Designing a minibinder against a Parvibaculum SH3 domain-containing protein

The binder covers a patch of strands and loops on its target, an SH3 domain-containing protein from Parvibaculum. This surface offers backbone groups for hydrogen bonding, along with aromatic rings set among charged side chains.

Target sequence: MLIAGLSPAEAKTEKAEKTEKPAAAQQFLPPDPAIGAPPKRTVGTTSGLPVPRFVSLKSGRINVRRGPGDDYPIEWVFAKKGLPVEVTAESDQWRRIRDNEGDIGWVWHSMLDGRRTAIVQNKTHTGEPVALLTEPNPTAGIIAYAEPGVIAQIKACKAAWCELKASGYEGWVERSSIWGTYSDENFE

Starting binder, 66 residues: MEITSISINFSGDEVTVIVNGKEVSFSPEEAPFLTEEDLGLDSEDLEELRGLVRLRYERYLERREQ

This is the structural model for those sequences.
Amino acid sequence: MLIAGLSPAEAKTEKAEKTEKPAAAQQFLPPDPAIGAPPKRTVGTTSGLPVPRFVSLKSGRINVRRGPGDDYPIEWVFAKKGLPVEVTAESDQWRRIRDNEGDIGWVWHSMLDGRRTAIVQNKTHTGEPVALLTEPNPTAGIIAYAEPGVIAQIKACKAAWCELKASGYEGWVERSSIWGTYSDENFE
Amino acid sequence: MEITSISINFSGDEVTVIVNGKEVSFSPEEAPFLTEEDLGLDSEDLEELRGLVRLRYERYLERREQ
């Protein structure tokens, strides 16, 4: 893994590290939640919160298990506080999460934070940095460039734009250039 | 329909599963014969459920042997 970095016009972060997972059955990559139809949501019976929903990792070390319980083996360990994940199911105090790479596992509920974050992904021009803009329009001035894999706080989302905050920079990006939101989410 | 809620509990020789609010009880030997219609799950989710039941059953049996 190459170290993702920021200079004055870029944001810096470290990609989440996972222990090697065992060989698994065929895996299907999830659709990009920022593009296309938003998910049909239900109310989580334990949390009272929507399922599915985006949350973030509260701790820099989180055991991810095969199933909802201490009796299930640990499949890998997240090492990155603030990483966005999607809660896709609940079982008592356990939450099934999905990360931006499509990996699925179960974590204890208190390891998750309601604070919203996003990972920078340039889905149109893969591997290229994404400009953080002064305003939510494509002709606005550039504040900084964020490398793919940068994790940022989401300050607001409106229509096709989200305002991100990372490493002391704040700016607008197109919703389609991040992972961590649904296409129908507006918030300030 | 996608799994959004799941519970798997063993007692004696019976497992009780609650998926998206629907409760089904069966013996562990019956798990391979449950159908998508029995649980309202597609084949991928049914296979996930079977895997979870099998793993928890193995741990359940280990505890009973102690």

All structures and outcomes here are computed predictions, and none has been checked at the bench. Each round makes one or more swaps in the incumbent, the best design so far. Swapped residues always belong to the binder.

Round 1. Problem: L52, in the binder's second helix, rests against target P68 and Y72, and its backbone hydrogen-bonds to Y72. What does L52F do? Solution: The modelled interface deteriorates sharply, and the starting design stays. The variant cannot be placed reliably on the target, perhaps because a rigid ring is too bulky for the space leucine fills.

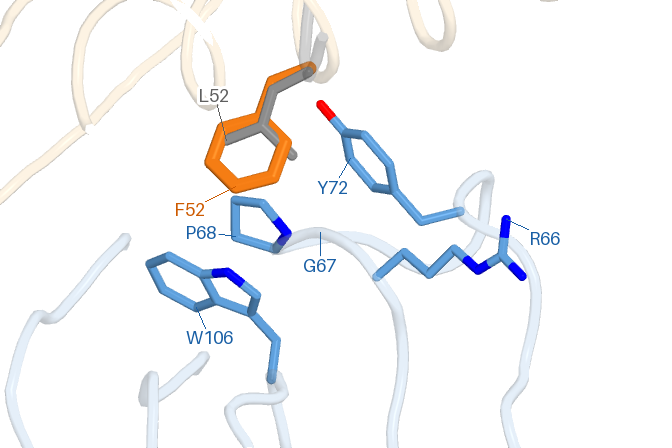
L52F beside target P68, Y72 and W106, with the old side chain gray, the new one orange and target residues blue. Throughout, dashed lines are the polar contacts of just the one model drawn; the text goes by what most predictions agree on, which may be fewer bonds.

Round 2. Problem: Binder loop residue T4 touches target V51 and pairs backbones with E90, while its neighbour S5 grazes target T45, A89 and E90. How do T4Y and S5L fare together? Solution: They cause a large deterioration in the modelled interface and are dropped. No dependable arrangement emerges. Larger side chains may disturb the backbone pairing, though neither swap can be singled out.

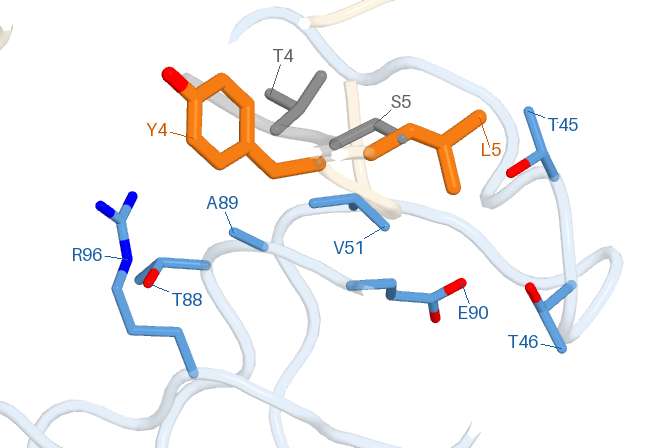
T4Y and S5L laid onto the incumbent's pose, near target T45, V51 and E90.

Round 3. Problem: On the binder's second helix, E48 forms a salt bridge with target R96. Binder R56 forms another with target D71, lies against Y72 and hydrogen-bonds to the P68 backbone. What follows from E48I with R56Y? Solution: The modelled interface deteriorates severely, so the incumbent stands. The binder's position becomes uncertain, plausibly because both salt bridges are removed at once.

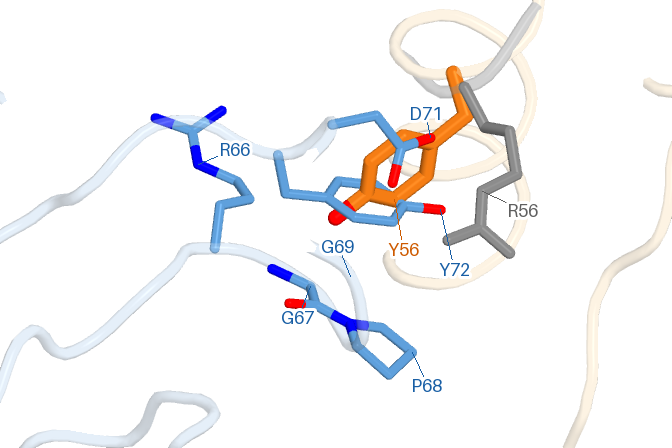
R56Y laid onto the incumbent's pose, beside target P68, D71 and Y72.

Round 4. Problem: The backbone of binder loop residue I3 hydrogen-bonds to target R96, and binder R56 engages target P68, D71 and Y72. What happens with I3V and R56K? Solution: The modelled interface deteriorates, and neither swap is kept. V3 retains the backbone bond and touches target F28, while binder R63 gains a salt bridge to target D71. K56 holds on to target D71 and Y72, but both it and binder L52 lose target P68. Lysine may supply the charge without matching arginine's spread of hydrogen-bond donors, although I3V could share the blame.

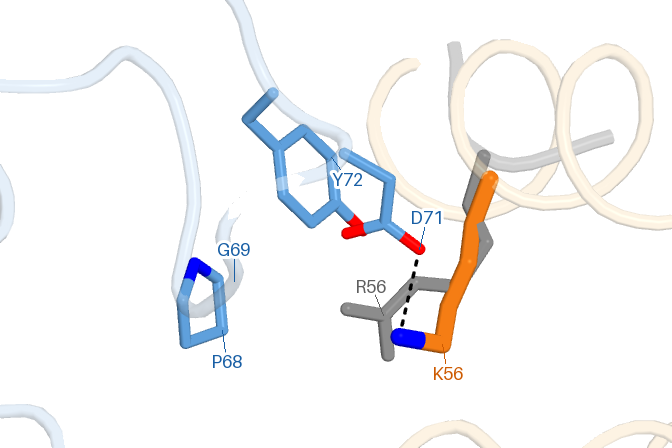
R56K with target P68, G69, D71 and Y72.

Round 5. Problem: R63, late in the binder's second helix, only brushes target D71. What is the effect of R63P? Solution: The modelled interface holds about steady, and the incumbent remains. P63 makes no lasting target contact, and binder R54 comes close to the like-charged target R66. Proline usually disrupts helices, but so near the chain's end it probably disturbs little that matters.

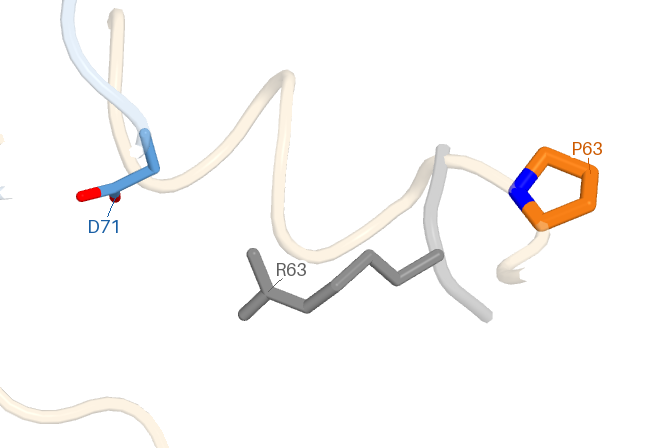
R63P and target D71.

Round 6. Problem: Binder I3 meets target R96 through a backbone hydrogen bond. How does the design respond to I3D? Solution: A steep deterioration of the modelled interface rules the swap out. No trustworthy placement is found. With target V51 and other nonpolar residues nearby, a charged carboxylate may be costly where isoleucine sits comfortably.

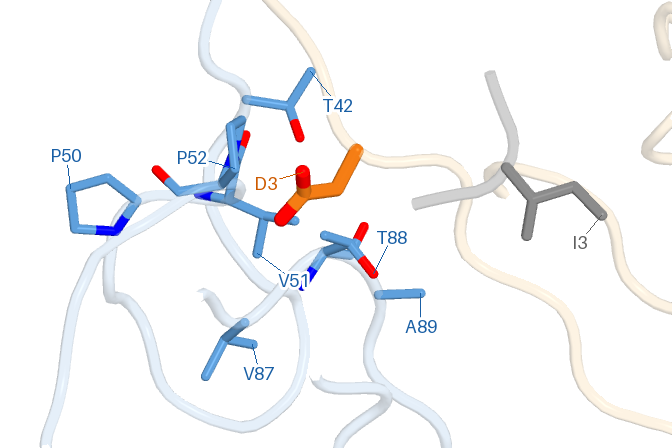
I3D overlaid on the incumbent's pose, near target T42, V51 and T88.

Round 7. Problem: Binder E48 makes a salt bridge with target R96. What comes of E48K? Solution: The modelled interface deteriorates greatly, and glutamate stays. The prediction settles on no clear complex. The likely reason is that reversing the charge turns attraction to the target's arginine into repulsion.

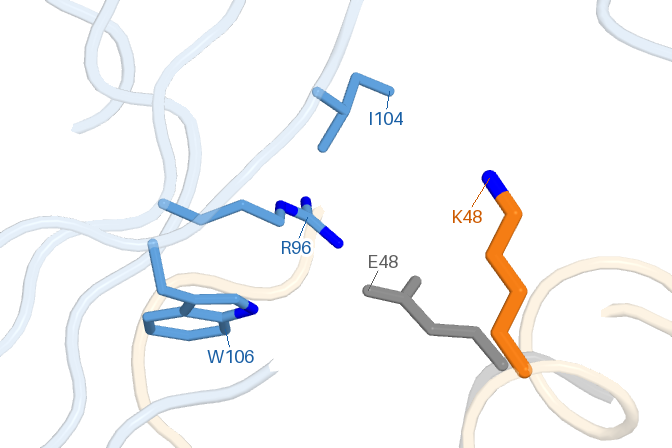
E48K overlaid on the incumbent's pose, with target R96, I104 and W106.

Round 8. Problem: I6, in the binder's first strand, leans on target W106 and uses its backbone to hydrogen-bond with E90 and S91. Binder E48 pairs with target R96. What do I6S and E48S do? Solution: Together they make the modelled interface deteriorate heavily, and both are discarded. The binder has no well-defined position. Small, polar serines would give up both a hydrophobic contact and a salt bridge, and the two costs cannot be separated here.

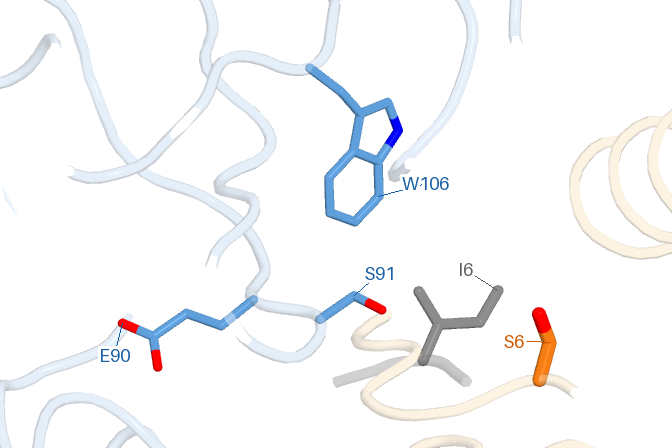
I6S laid onto the incumbent's pose, beside target E90, S91 and W106.

Round 9. Problem: Binder R63 has only a glancing contact with target D71. Where does R63Q lead? Solution: The modelled interface is essentially unchanged, so the swap is not adopted. Q63 has no persistent partner on the target. Taken with the proline result, this suggests that position 63 contributes little.

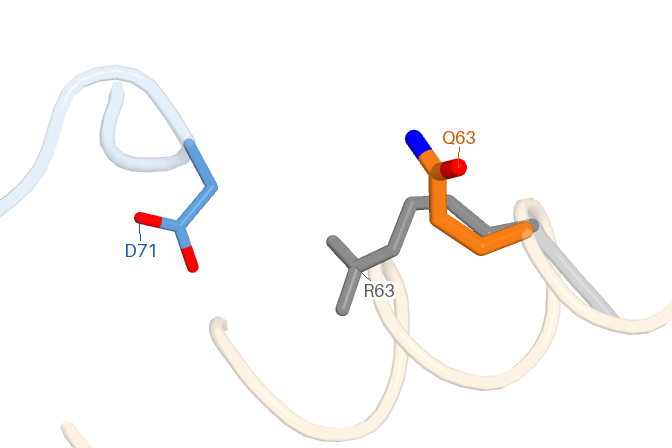
R63Q and target D71.

Round 10. Problem: Binder L52 sits against target P68 and Y72. How does L52M compare? Solution: The modelled interface deteriorates, and leucine is retained. M52 keeps the contact and backbone bond with target Y72 but trades P68 for G67 and W106, while binder E48 now also presses against target R96. Branched leucine may fit this spot better than flexible methionine, so touching new residues need not be a gain.

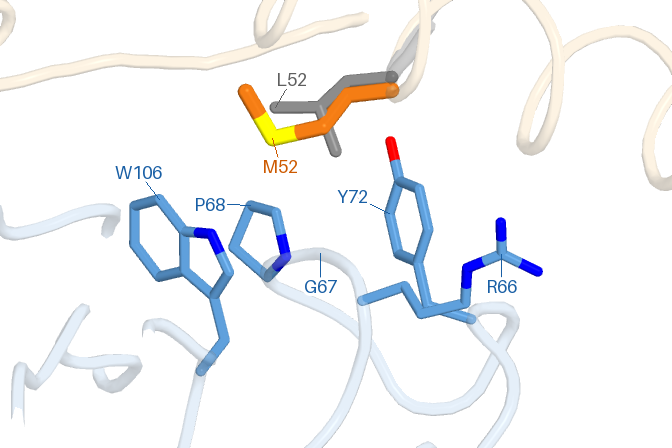
L52M among target G67, P68, Y72 and W106.

Round 11. Problem: S7, in the binder's first strand, lightly touches target S91, and E44, in its second helix, has no regular target contact. What results from S7A with E44M? Solution: The modelled interface deteriorates drastically, leaving the incumbent in place. The variant cannot be positioned with confidence, and the sparse contacts of the old residues do not explain why.

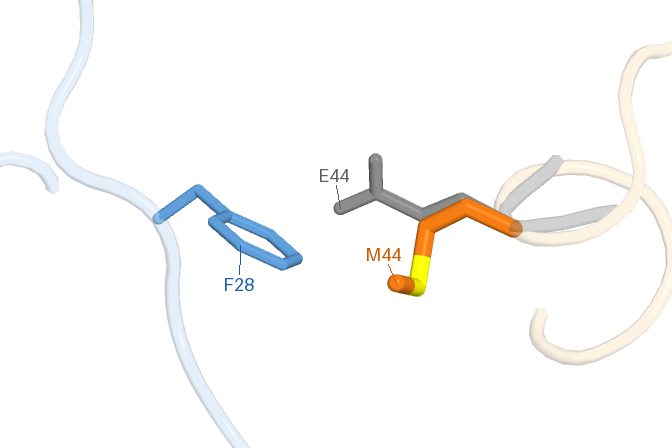
E44M superimposed on the incumbent's pose, with target F28.

Round 12. Problem: Binder R56 links to target D71, Y72 and the backbone of P68. What does R56Y do alone? Solution: The deterioration in the modelled interface is large, and arginine stays. No reliable complex is predicted. Tyrosine cannot form the salt bridge and probably fits this target loop poorly. This swap could account for round 3 by itself, which leaves the effect of E48I unknown.

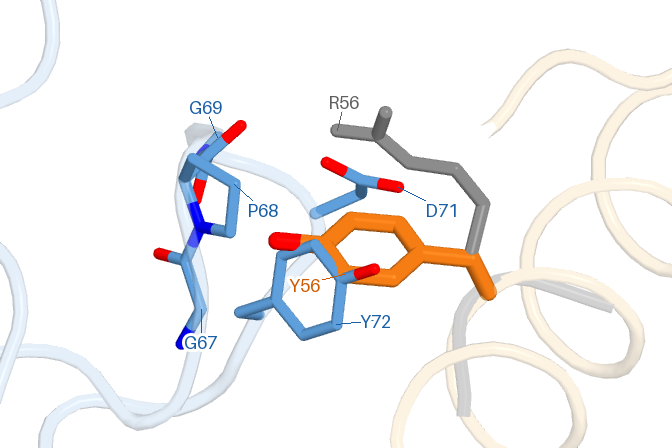
R56Y superimposed on the incumbent's pose, near target P68, D71 and Y72.

Round 13. Problem: E2, in the binder's opening loop, has no sustained contact with the target. What happens with E2K? Solution: The modelled interface improves, and this variant becomes the incumbent. K2 has no sustained contact either, so direct interactions do not account for the gain.

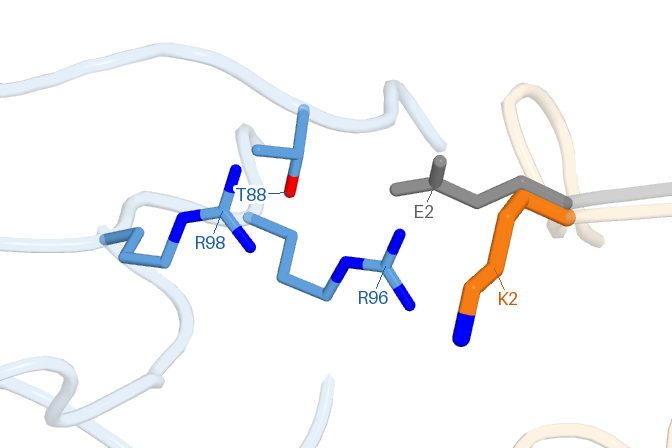
E2K with target T88, R96 and R98.

Round 14. Problem: Along the binder's second helix, L52 touches target P68 and Y72, and binder R59 lies against target D71. How do L52G and R59A fare? Solution: The modelled interface deteriorates sharply, and the E2K design stands. The binder's placement is left unresolved. Trimming both side chains presumably removes packing against the target loop, and glycine may also loosen the helix, but neither swap is tested alone.

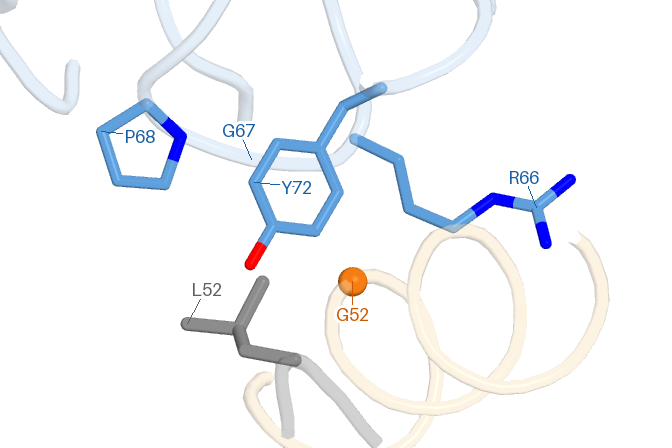
L52G laid onto the incumbent's pose, beside target R66, P68 and Y72.

Round 15. Problem: Binder S7 grazes target S91, and binder E48 forms its salt bridge with target R96. What follows from S7N with E48Y? Solution: The modelled interface improves, and both swaps join E2K in the incumbent. N7 hydrogen-bonds to target S91 and D92, and Y48 hydrogen-bonds to target W106. These bonds seem to outweigh the loss of the salt bridge and of binder L52's contact with target P68, though the credit cannot be divided between the swaps.

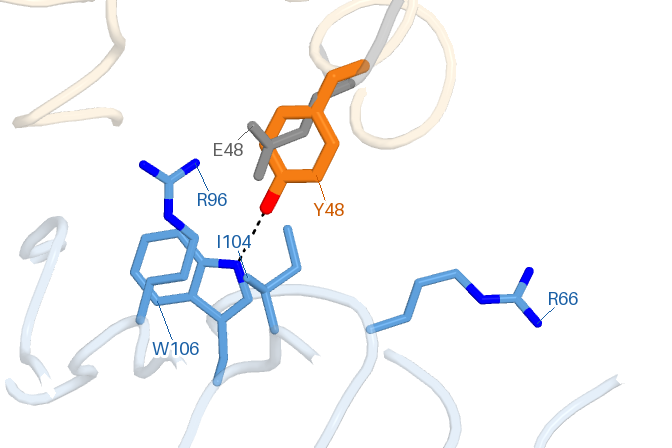
E48Y among target R66, R96, I104 and W106.

Round 16. Problem: Binder Y48 hydrogen-bonds to target W106. What is the effect of Y48R? Solution: The swap brings a severe deterioration of the modelled interface and is set aside. No convincing arrangement appears. As with lysine in round 7, a positive charge is probably unwelcome near target R96 and R66.

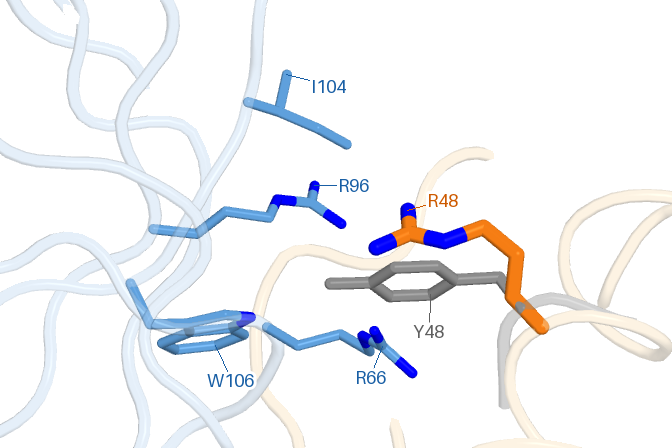
Y48R overlaid on the incumbent's pose, with target R66, R96 and W106.

Round 17. Problem: Binder T4 touches target V51 and pairs backbones with E90, while binder Y48 bonds to target W106. What comes of T4R with Y48W? Solution: The modelled interface deteriorates greatly, and neither is carried forward. The complex is too uncertain to reveal new contacts. Arginine may crowd the site of a small threonine, or tryptophan may fail to replace tyrosine's hydroxyl bond, or both.

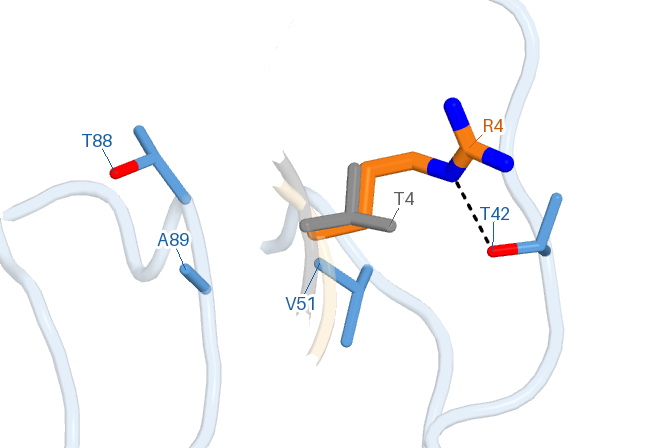
T4R near target T42, V51, T88 and A89.

Round 18. Problem: The partner of binder Y48 is target W106, through a hydrogen bond. How does the design respond to Y48F? Solution: The modelled interface deteriorates steeply, so tyrosine stays. The binder no longer takes up a dependable position. Phenylalanine differs only in lacking the hydroxyl, which suggests that the hydrogen bond matters and that a ring alone is insufficient.

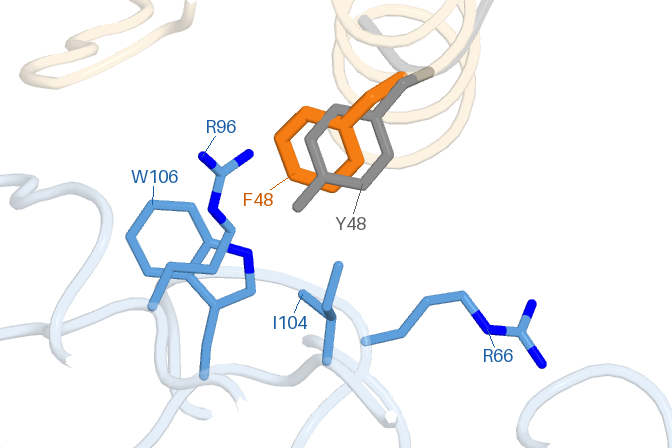
Y48F with target R66, R96, I104 and W106.

The best design overall comes from round 15 and carries E2K, S7N and E48Y. Its modelled interface is greatly improved over the start and is predicted with confidence.

Final binder: MKITSININFSGDEVTVIVNGKEVSFSPEEAPFLTEEDLGLDSEDLEYLRGLVRLRYERYLERREQ

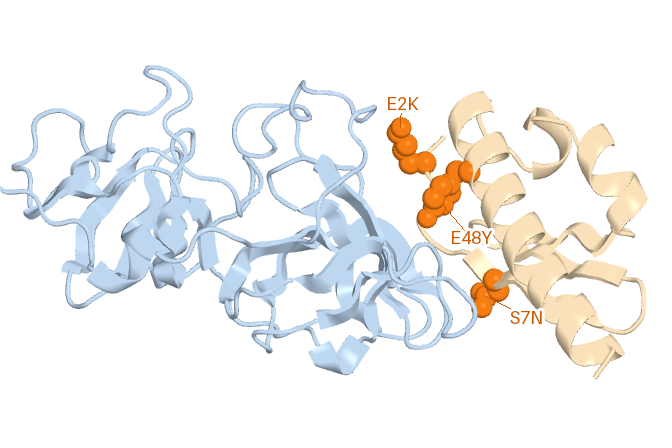
The whole final complex, with the target pale blue, the binder pale orange and the side chains changed by E2K, S7N and E48Y as orange spheres.

The predictions favor a binder that holds this target in two places. The first uses binder positions 3 to 7, where backbone hydrogen bonds reach target R96, E90 and S91. The favored side chains are nonpolar isoleucine at 3, compact threonine at 4 against target V51, isoleucine at 6 against target W106, and asparagine at 7 to bond with target S91 and D92. The evidence for positions 4, 6 and 7 comes only from paired swaps. Lysine is preferred to glutamate at position 2, for reasons the contacts do not show.

The other hold comes from the binder's second helix. Position 48 appears to need an oxygen-bearing side chain that reaches a partner, either glutamate to target R96 or, in the best design, tyrosine to target W106. Leucine at 52 and the unvaried leucine at 55 cover target Y72. Arginine at 56 combines a salt bridge, packing and a bond to the target's backbone, while arginine at 59 adds further contact with target D71. Position 63 tolerates both replacements tried.

The predictions argue against aspartate at binder position 3, a positive charge or phenylalanine at 48, phenylalanine or methionine at 52, and tyrosine at 56.